# Mutating a minibinder against a YecA family protein

The target is a YecA family protein from Alteromonadaceae, and the sequence may cover just one domain of it.

Target sequence: MSDVTLPDYDDFDFLLQNNKLPCSASEVHGILCGSICGGMSEASREWLSIVRDFCLDGESVPEDVVSAMINLYKATFEQLKDGQLAFQIYLPEDDVSLTERAETLIEWLNGFLSSIGVQSVNLQAADEEIREAFQDLVAISKMDTELEETEENFQSFEEIVEYIRITAILCFGEFGDALPEDLPNKPTLH

Starting minibinder: MVTYADYEKSGMTAREFVLELIRRYDRGEGVTRTEVLVVLSRAIDHADEDEAEELQAILNEFLRR

All structures and effects on binding described here are computed, reflecting how a structure prediction model judges the interface, and none is measured.

## Ser41Arg

Predicted affinity decreases with Ser41Arg, in the binder's third helix. Neither the starting design nor this variant docks reliably in the model, so contacts cannot explain the drop. The starting design remains the current lead.

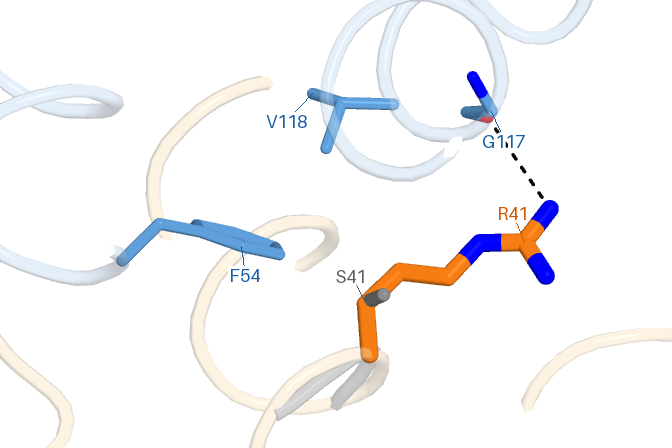
Ser41Arg near target Phe54, Gly117 and Val118, with the old binder laid onto the new pose (old side chain gray, new one orange, target residues blue). Only one of the repeated predictions is pictured each time, with dashes for its possible hydrogen bonds; only those that persist from model to model count as bonds in the text.

## Gln56Asp

Gln56Asp, in the binder's fourth helix, is predicted to be neutral. The aspartate finds no lasting partner on the target, and the mutation is not kept.

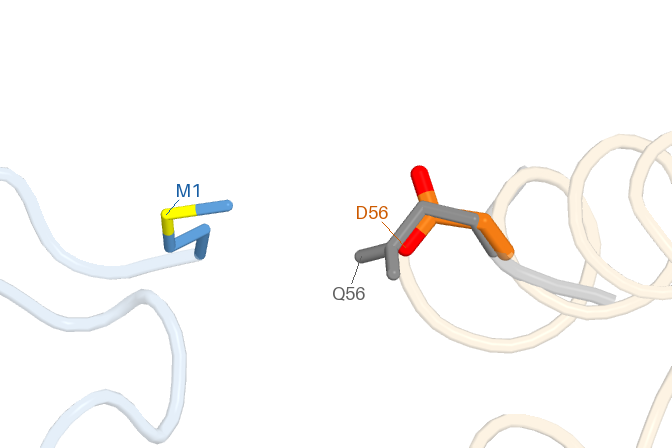
Gln56Asp, shown with target Met1.

## Arg42Tyr

With Arg42Tyr in the binder's third helix, the modelled interaction gets weaker. Trading a positive charge for an aromatic ring leaves the binding mode unresolved, so the arginine stays.

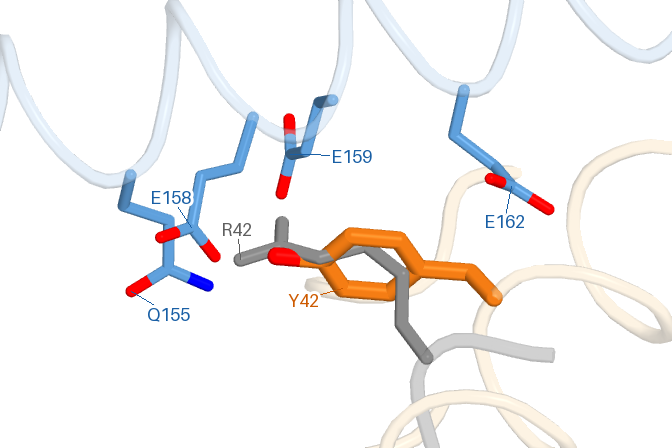
Arg42Tyr, shown with target Gln155, Glu158, Glu159 and Glu162.

## Ser41Tyr

Ser41Tyr is predicted to be damaging and is discarded. Tyrosine, like arginine, is much larger than the binder's serine, which may matter, but the placement is too uncertain to show a clash.

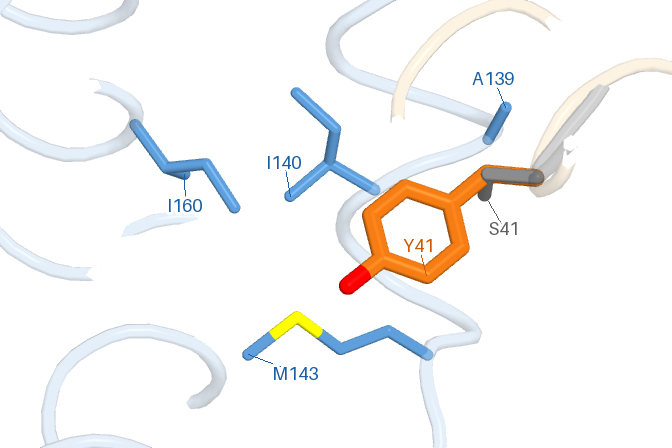
Ser41Tyr near target Ala139, Ile140, Met143 and Ile160, with the old binder laid onto the new pose.

## Val38His

Val38His lowers predicted affinity. It replaces a small hydrophobic side chain in the binder's third helix with a polar ring, but without a dependable complex the cause is unclear. Valine is retained.

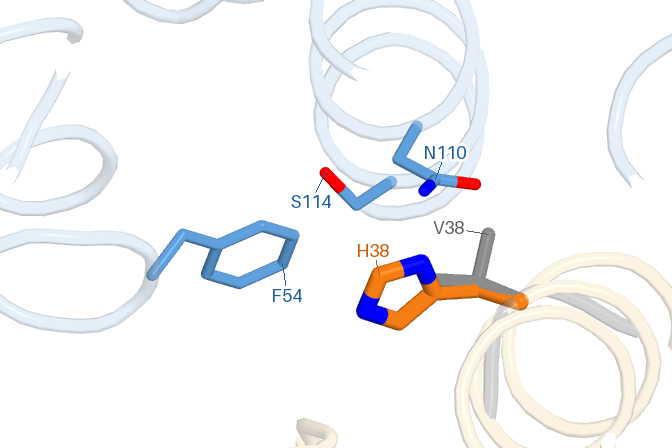
Val38His near target Phe54, Asn110 and Ser114, with the old binder laid onto the new pose.

## Arg42Lys and Leu63Glu

Together, Arg42Lys and Leu63Glu weaken the modelled interaction. The first preserves a positive charge, while the second makes a hydrophobic site in the binder's fourth helix acidic. Docking remains uncertain, neither mutation can be singled out, and both are dropped.

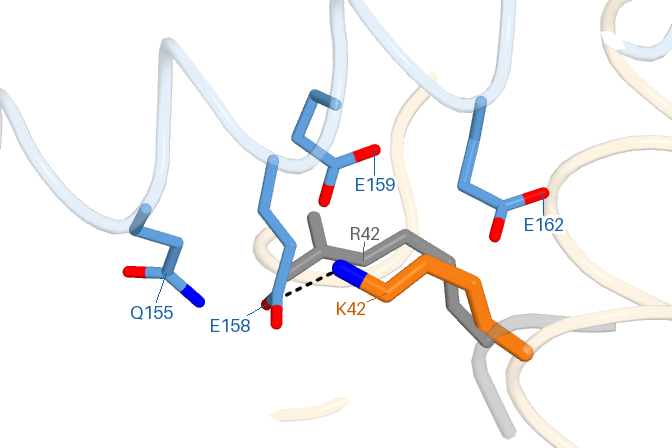
Arg42Lys, shown with target Gln155, Glu158, Glu159 and Glu162.

## Thr34Phe

Predicted affinity falls with Thr34Phe, near the start of the binder's third helix. The model still cannot place the binder with confidence, so there are no trustworthy contacts to interpret. The current lead is unchanged.

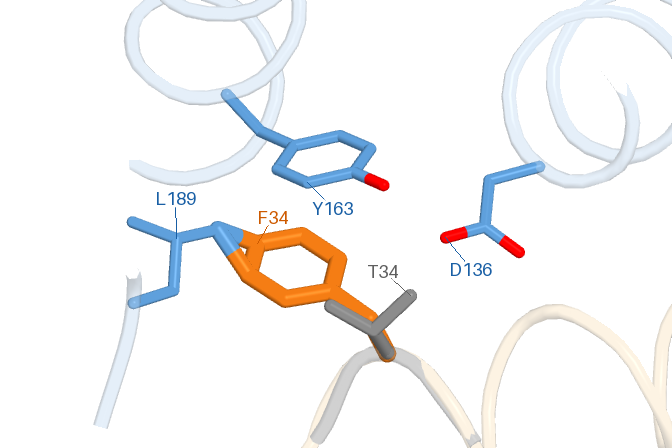
Thr34Phe near target Asp136, Tyr163 and Leu189, with the old binder laid onto the new pose.

## Arg42Met

Arg42Met brings a large increase in predicted affinity. The binder now adopts a defined position, with Met42 lying against Glu158, Glu159 and Glu162 on a target helix.

Three glutamates might seem to call for arginine, but each also has methylene groups that can support a nonpolar neighbor. A flexible, uncharged methionine probably fits this surface better than a charged tip or a rigid tyrosine ring. This variant becomes the current lead.

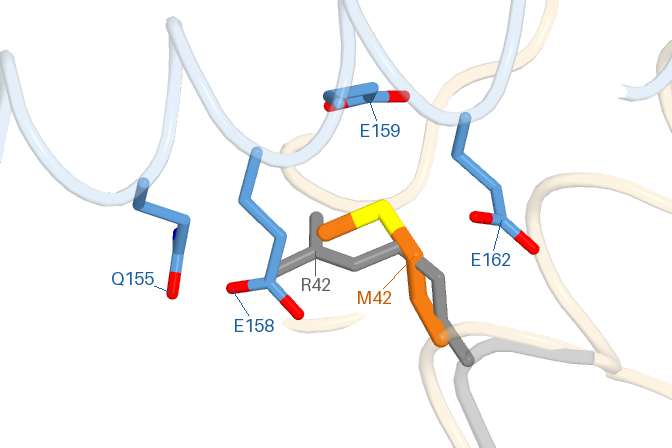
Arg42Met, shown with target Gln155, Glu158, Glu159 and Glu162.

## Tyr25Arg

The modelled interaction gets stronger with Tyr25Arg, in the binder's second helix. The tyrosine has no consistent target contact, whereas the arginine forms a salt bridge with target Glu129.

Binder Thr34 gives up its hydrogen bonds to that glutamate, and binder Leu37 comes to rest against target Leu170. The charge pair and added hydrophobic contact apparently outweigh the lost bonds. Arg25 joins Met42 in the current lead.

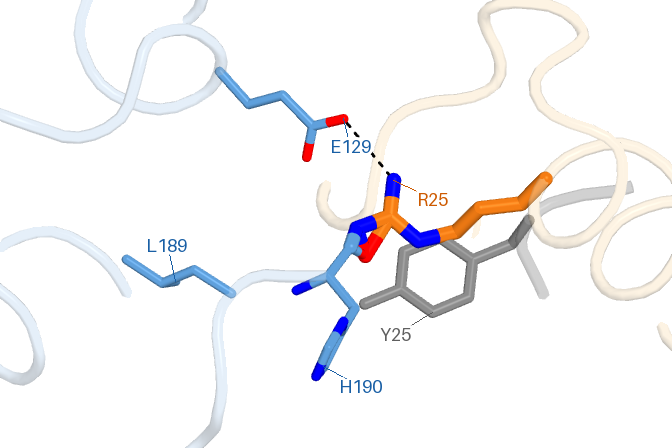
Tyr25Arg, shown with target Glu129, Leu189 and His190.

## Thr32His and Asn60Ser

Thr32His with Asn60Ser leaves predicted affinity essentially unchanged. In a binder loop, His32 keeps the threonine's contact with target Glu129 and adds a hydrogen bond to target Glu132. In the fourth helix, Ser60 hydrogen-bonds to target Gln84, which the asparagine only grazes.

Binder Arg33 also gains a salt bridge to target Asp127, while binder Thr34 loses contact with target Tyr163. The new polar bonds may do little more than replace bonds to water. Neither mutation is carried forward.

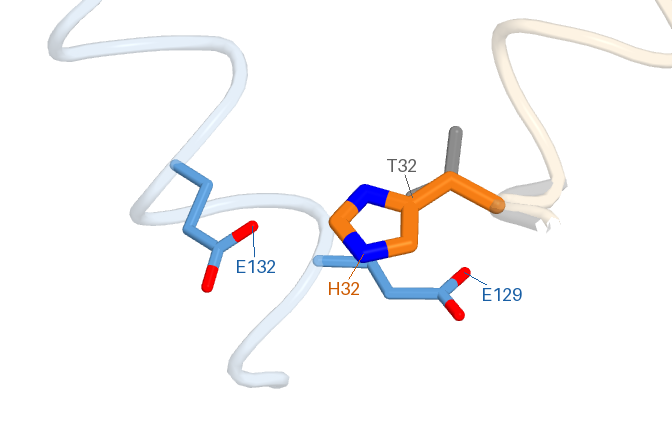
Thr32His, shown with target Glu129 and Glu132.

## Met42Tyr

Met42Tyr is predicted to be severely damaging. The methionine's fit against target Glu158, Glu159 and Glu162 is lost, along with any reliable docking. Tyrosine has now fared poorly here in two backgrounds, suggesting that the site needs a slender, adaptable side chain more than nonpolar bulk. Met42 stays.

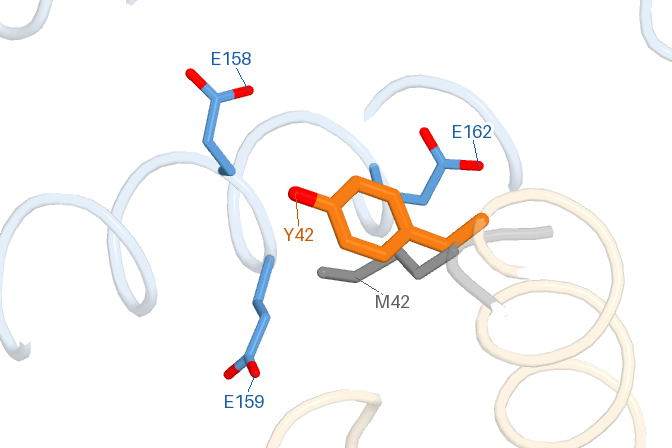
Met42Tyr, shown with target Glu158, Glu159 and Glu162.

## Glu20Asp and Arg25Tyr

Predicted affinity decreases when Glu20Asp is paired with Arg25Tyr, both in the binder's second helix. Position 20 makes no sustained target contact with either acid. Restoring Tyr25 removes the salt bridge to target Glu129, and binder Leu37 leaves target Leu170.

Binder Thr34 regains its hydrogen bonds to Glu129 and also meets target Ile166. This largely reverses the Tyr25Arg rearrangement, making the lost arginine the likelier cause. The current lead stands.

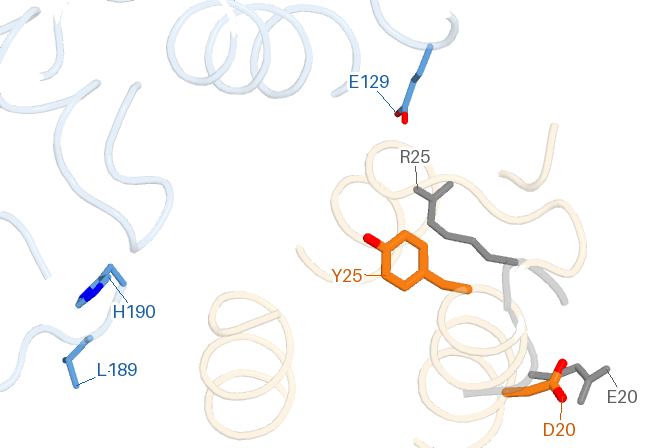
Arg25Tyr and Glu20Asp, shown with target Glu129, Leu189 and His190.

## Thr34Ala and Asp45Arg

The combination of Thr34Ala and Asp45Arg, both in the binder's third helix, is predicted to be advantageous. Asp45 sits unfavorably close to target Glu162, whereas Arg45 forms salt bridges with target Glu158 and Glu162, despite the nearby positive charge of target Arg165.

Thr34 rests against target Tyr163, but the smaller alanine only brushes Tyr163, Ile166 and Leu170. Binder Leu37 also loses its contact with Leu170. The charge reversal is a plausible source of the gain, though alanine favors helices and neither mutation is tested alone. Both enter the current lead.

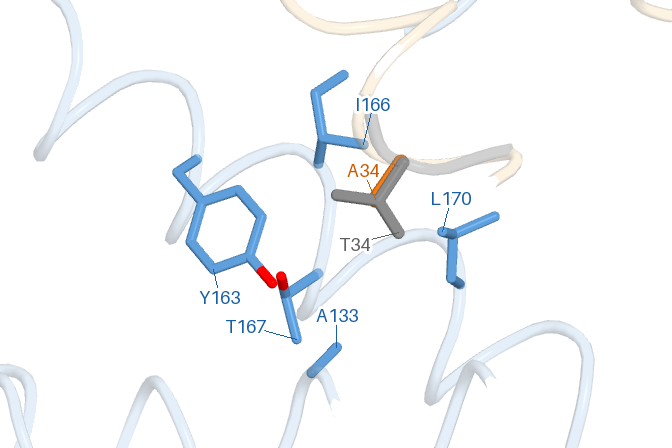
Thr34Ala, shown with target Ala133, Tyr163, Ile166, Thr167 and Leu170.

## Ser41Glu and Leu59Phe

Ser41Glu with Leu59Phe makes the modelled interaction much weaker. Binder Ser41 hydrogen-bonds to target Glu162 and Arg165. Glu41 forms a salt bridge with Arg165, but also presses its negative charge against Glu162. Binder Phe59 contacts target Leu85, as the leucine does.

Added contacts from binder Val38 to target Glu159 and from binder Arg45 to target Glu162 do not compensate. Repulsion and crowding at position 41 could explain the loss, though the larger Phe59 may contribute. Both mutations are rejected.

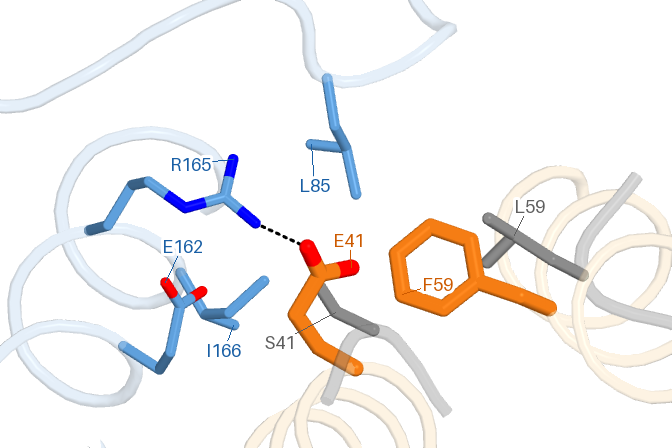
Ser41Glu and Leu59Phe, shown with target Leu85, Glu162, Arg165 and Ile166.

## Leu37Gln and Arg65Asp

Leu37Gln and Arg65Asp together reduce predicted affinity. Binder Gln37 still touches target Ile166, but offers a polar amide where leucine gives a hydrophobic match. At the binder's C-terminus, Asp65 loses the arginine's faint contacts with target Thr188, Leu189 and His190. Either change could be responsible, and neither is kept.

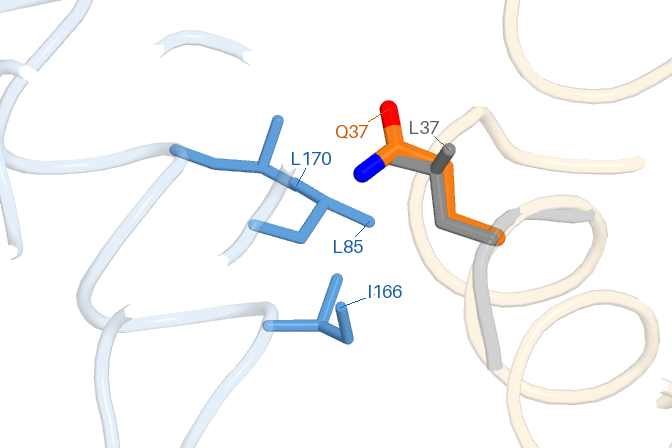
Leu37Gln, shown with target Leu85, Ile166 and Leu170.

## Glu8Gln and Arg45Val

Predicted affinity drops sharply with Glu8Gln and Arg45Val, and the binder's placement becomes uncertain again. Glu8, in the binder's first helix, only skims target Gln155, while Arg45 supplies salt bridges to target Glu158 and Glu162.

Valine cannot make those bridges and is a poor helix former, so it is the stronger suspect, although the pair does not isolate it. The current lead is retained.

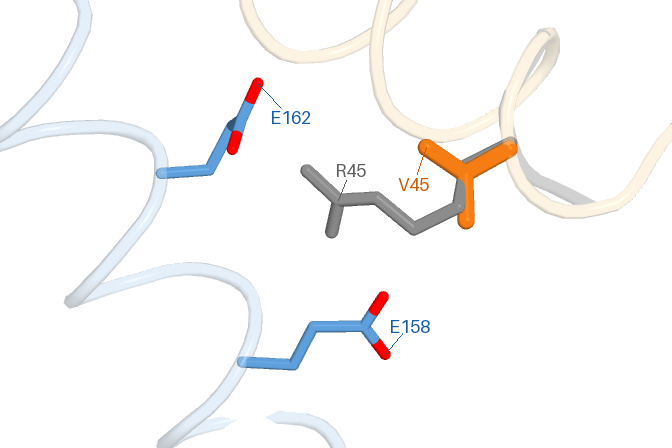
Arg45Val near target Glu158 and Glu162, with the variant laid onto the earlier design's pose.

## Leu59Asn

Leu59Asn, in the binder's fourth helix, is predicted to be damaging. Leu59 lies against Leu85 in a target loop, whereas the asparagine hydrogen-bonds to neighboring Gln84. Binder Leu63 loses its contact with Leu85 as well. A hydrogen bond seems a poor exchange for this leucine cluster, and Leu59 stays.

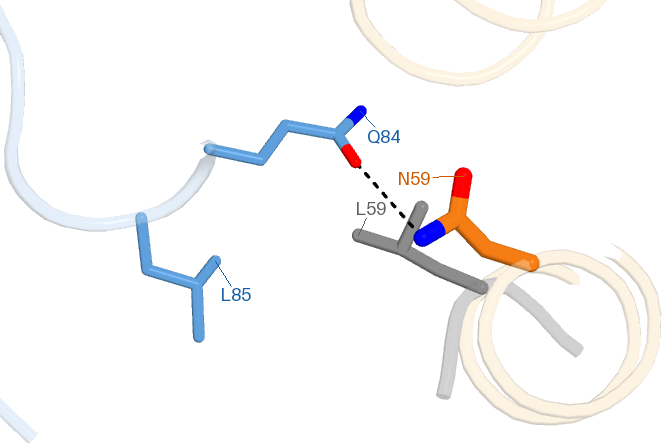
Leu59Asn, shown with target Gln84 and Leu85.

## Glu8Leu

Glu8Leu is predicted to be tolerated, with no clear gain or loss, and is not adopted. Like the glutamate, the binder's leucine makes only glancing contact with target Gln155. The charge here appears dispensable, which supports Arg45Val as the main problem in the earlier pair.

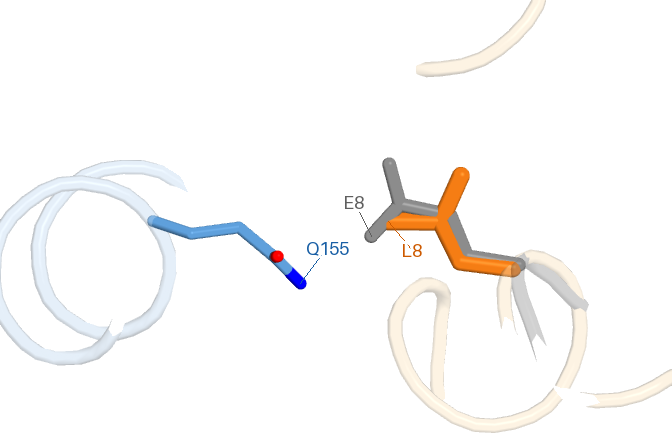
Glu8Leu, shown with target Gln155.

## The final design

The best design overall carries Tyr25Arg, Thr34Ala, Arg42Met and Asp45Arg. Its predicted binding is far stronger than that of the starting design, and its interface is modelled with confidence.

Final minibinder: MVTYADYEKSGMTAREFVLELIRRRDRGEGVTRAEVLVVLSMAIRHADEDEAEELQAILNEFLRR

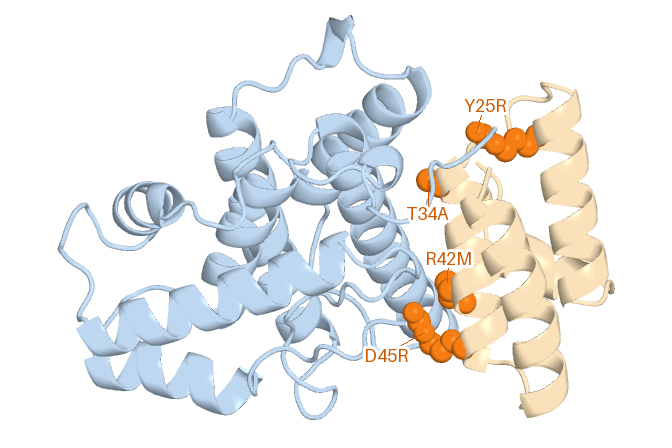
The final complex, with the target in pale blue, the binder in pale orange and the side chains that differ from the start as orange spheres.

## What this target wants from a binder

The predictions favor a binder helix laid along the target's helical surface from Glu158 to Leu170. At the acidic end, they favor flexible, uncharged methionine at binder position 42, against target Glu158, Glu159 and Glu162. Next to it, Arg45 pairs with Glu158 and Glu162, His46 hydrogen-bonds to Glu158, and the small Ser41 bonds to Glu162 and Arg165. Farther along, hydrophobic binder residues suit the surface, with Val38 against target Tyr163 and Ile166, and Leu37 against Ile166.

Outside this helix, the predictions favor a positive charge at binder position 25 to meet target Glu129, and leucines at 59 and 63 to cover target Leu85. The binder's N-terminal residues add contacts with target Glu159 and Tyr163.

The clearest changes to avoid are tyrosine at binder position 42 and polar asparagine at 59. Evidence from paired mutations or uncertain docking also argues against large or acidic residues at 41, valine at 45, and polar replacements at 37 and 38. Extra hydrogen bonds or salt bridges do not reliably raise predicted affinity, especially when they cost hydrophobic contact or bring like charges together.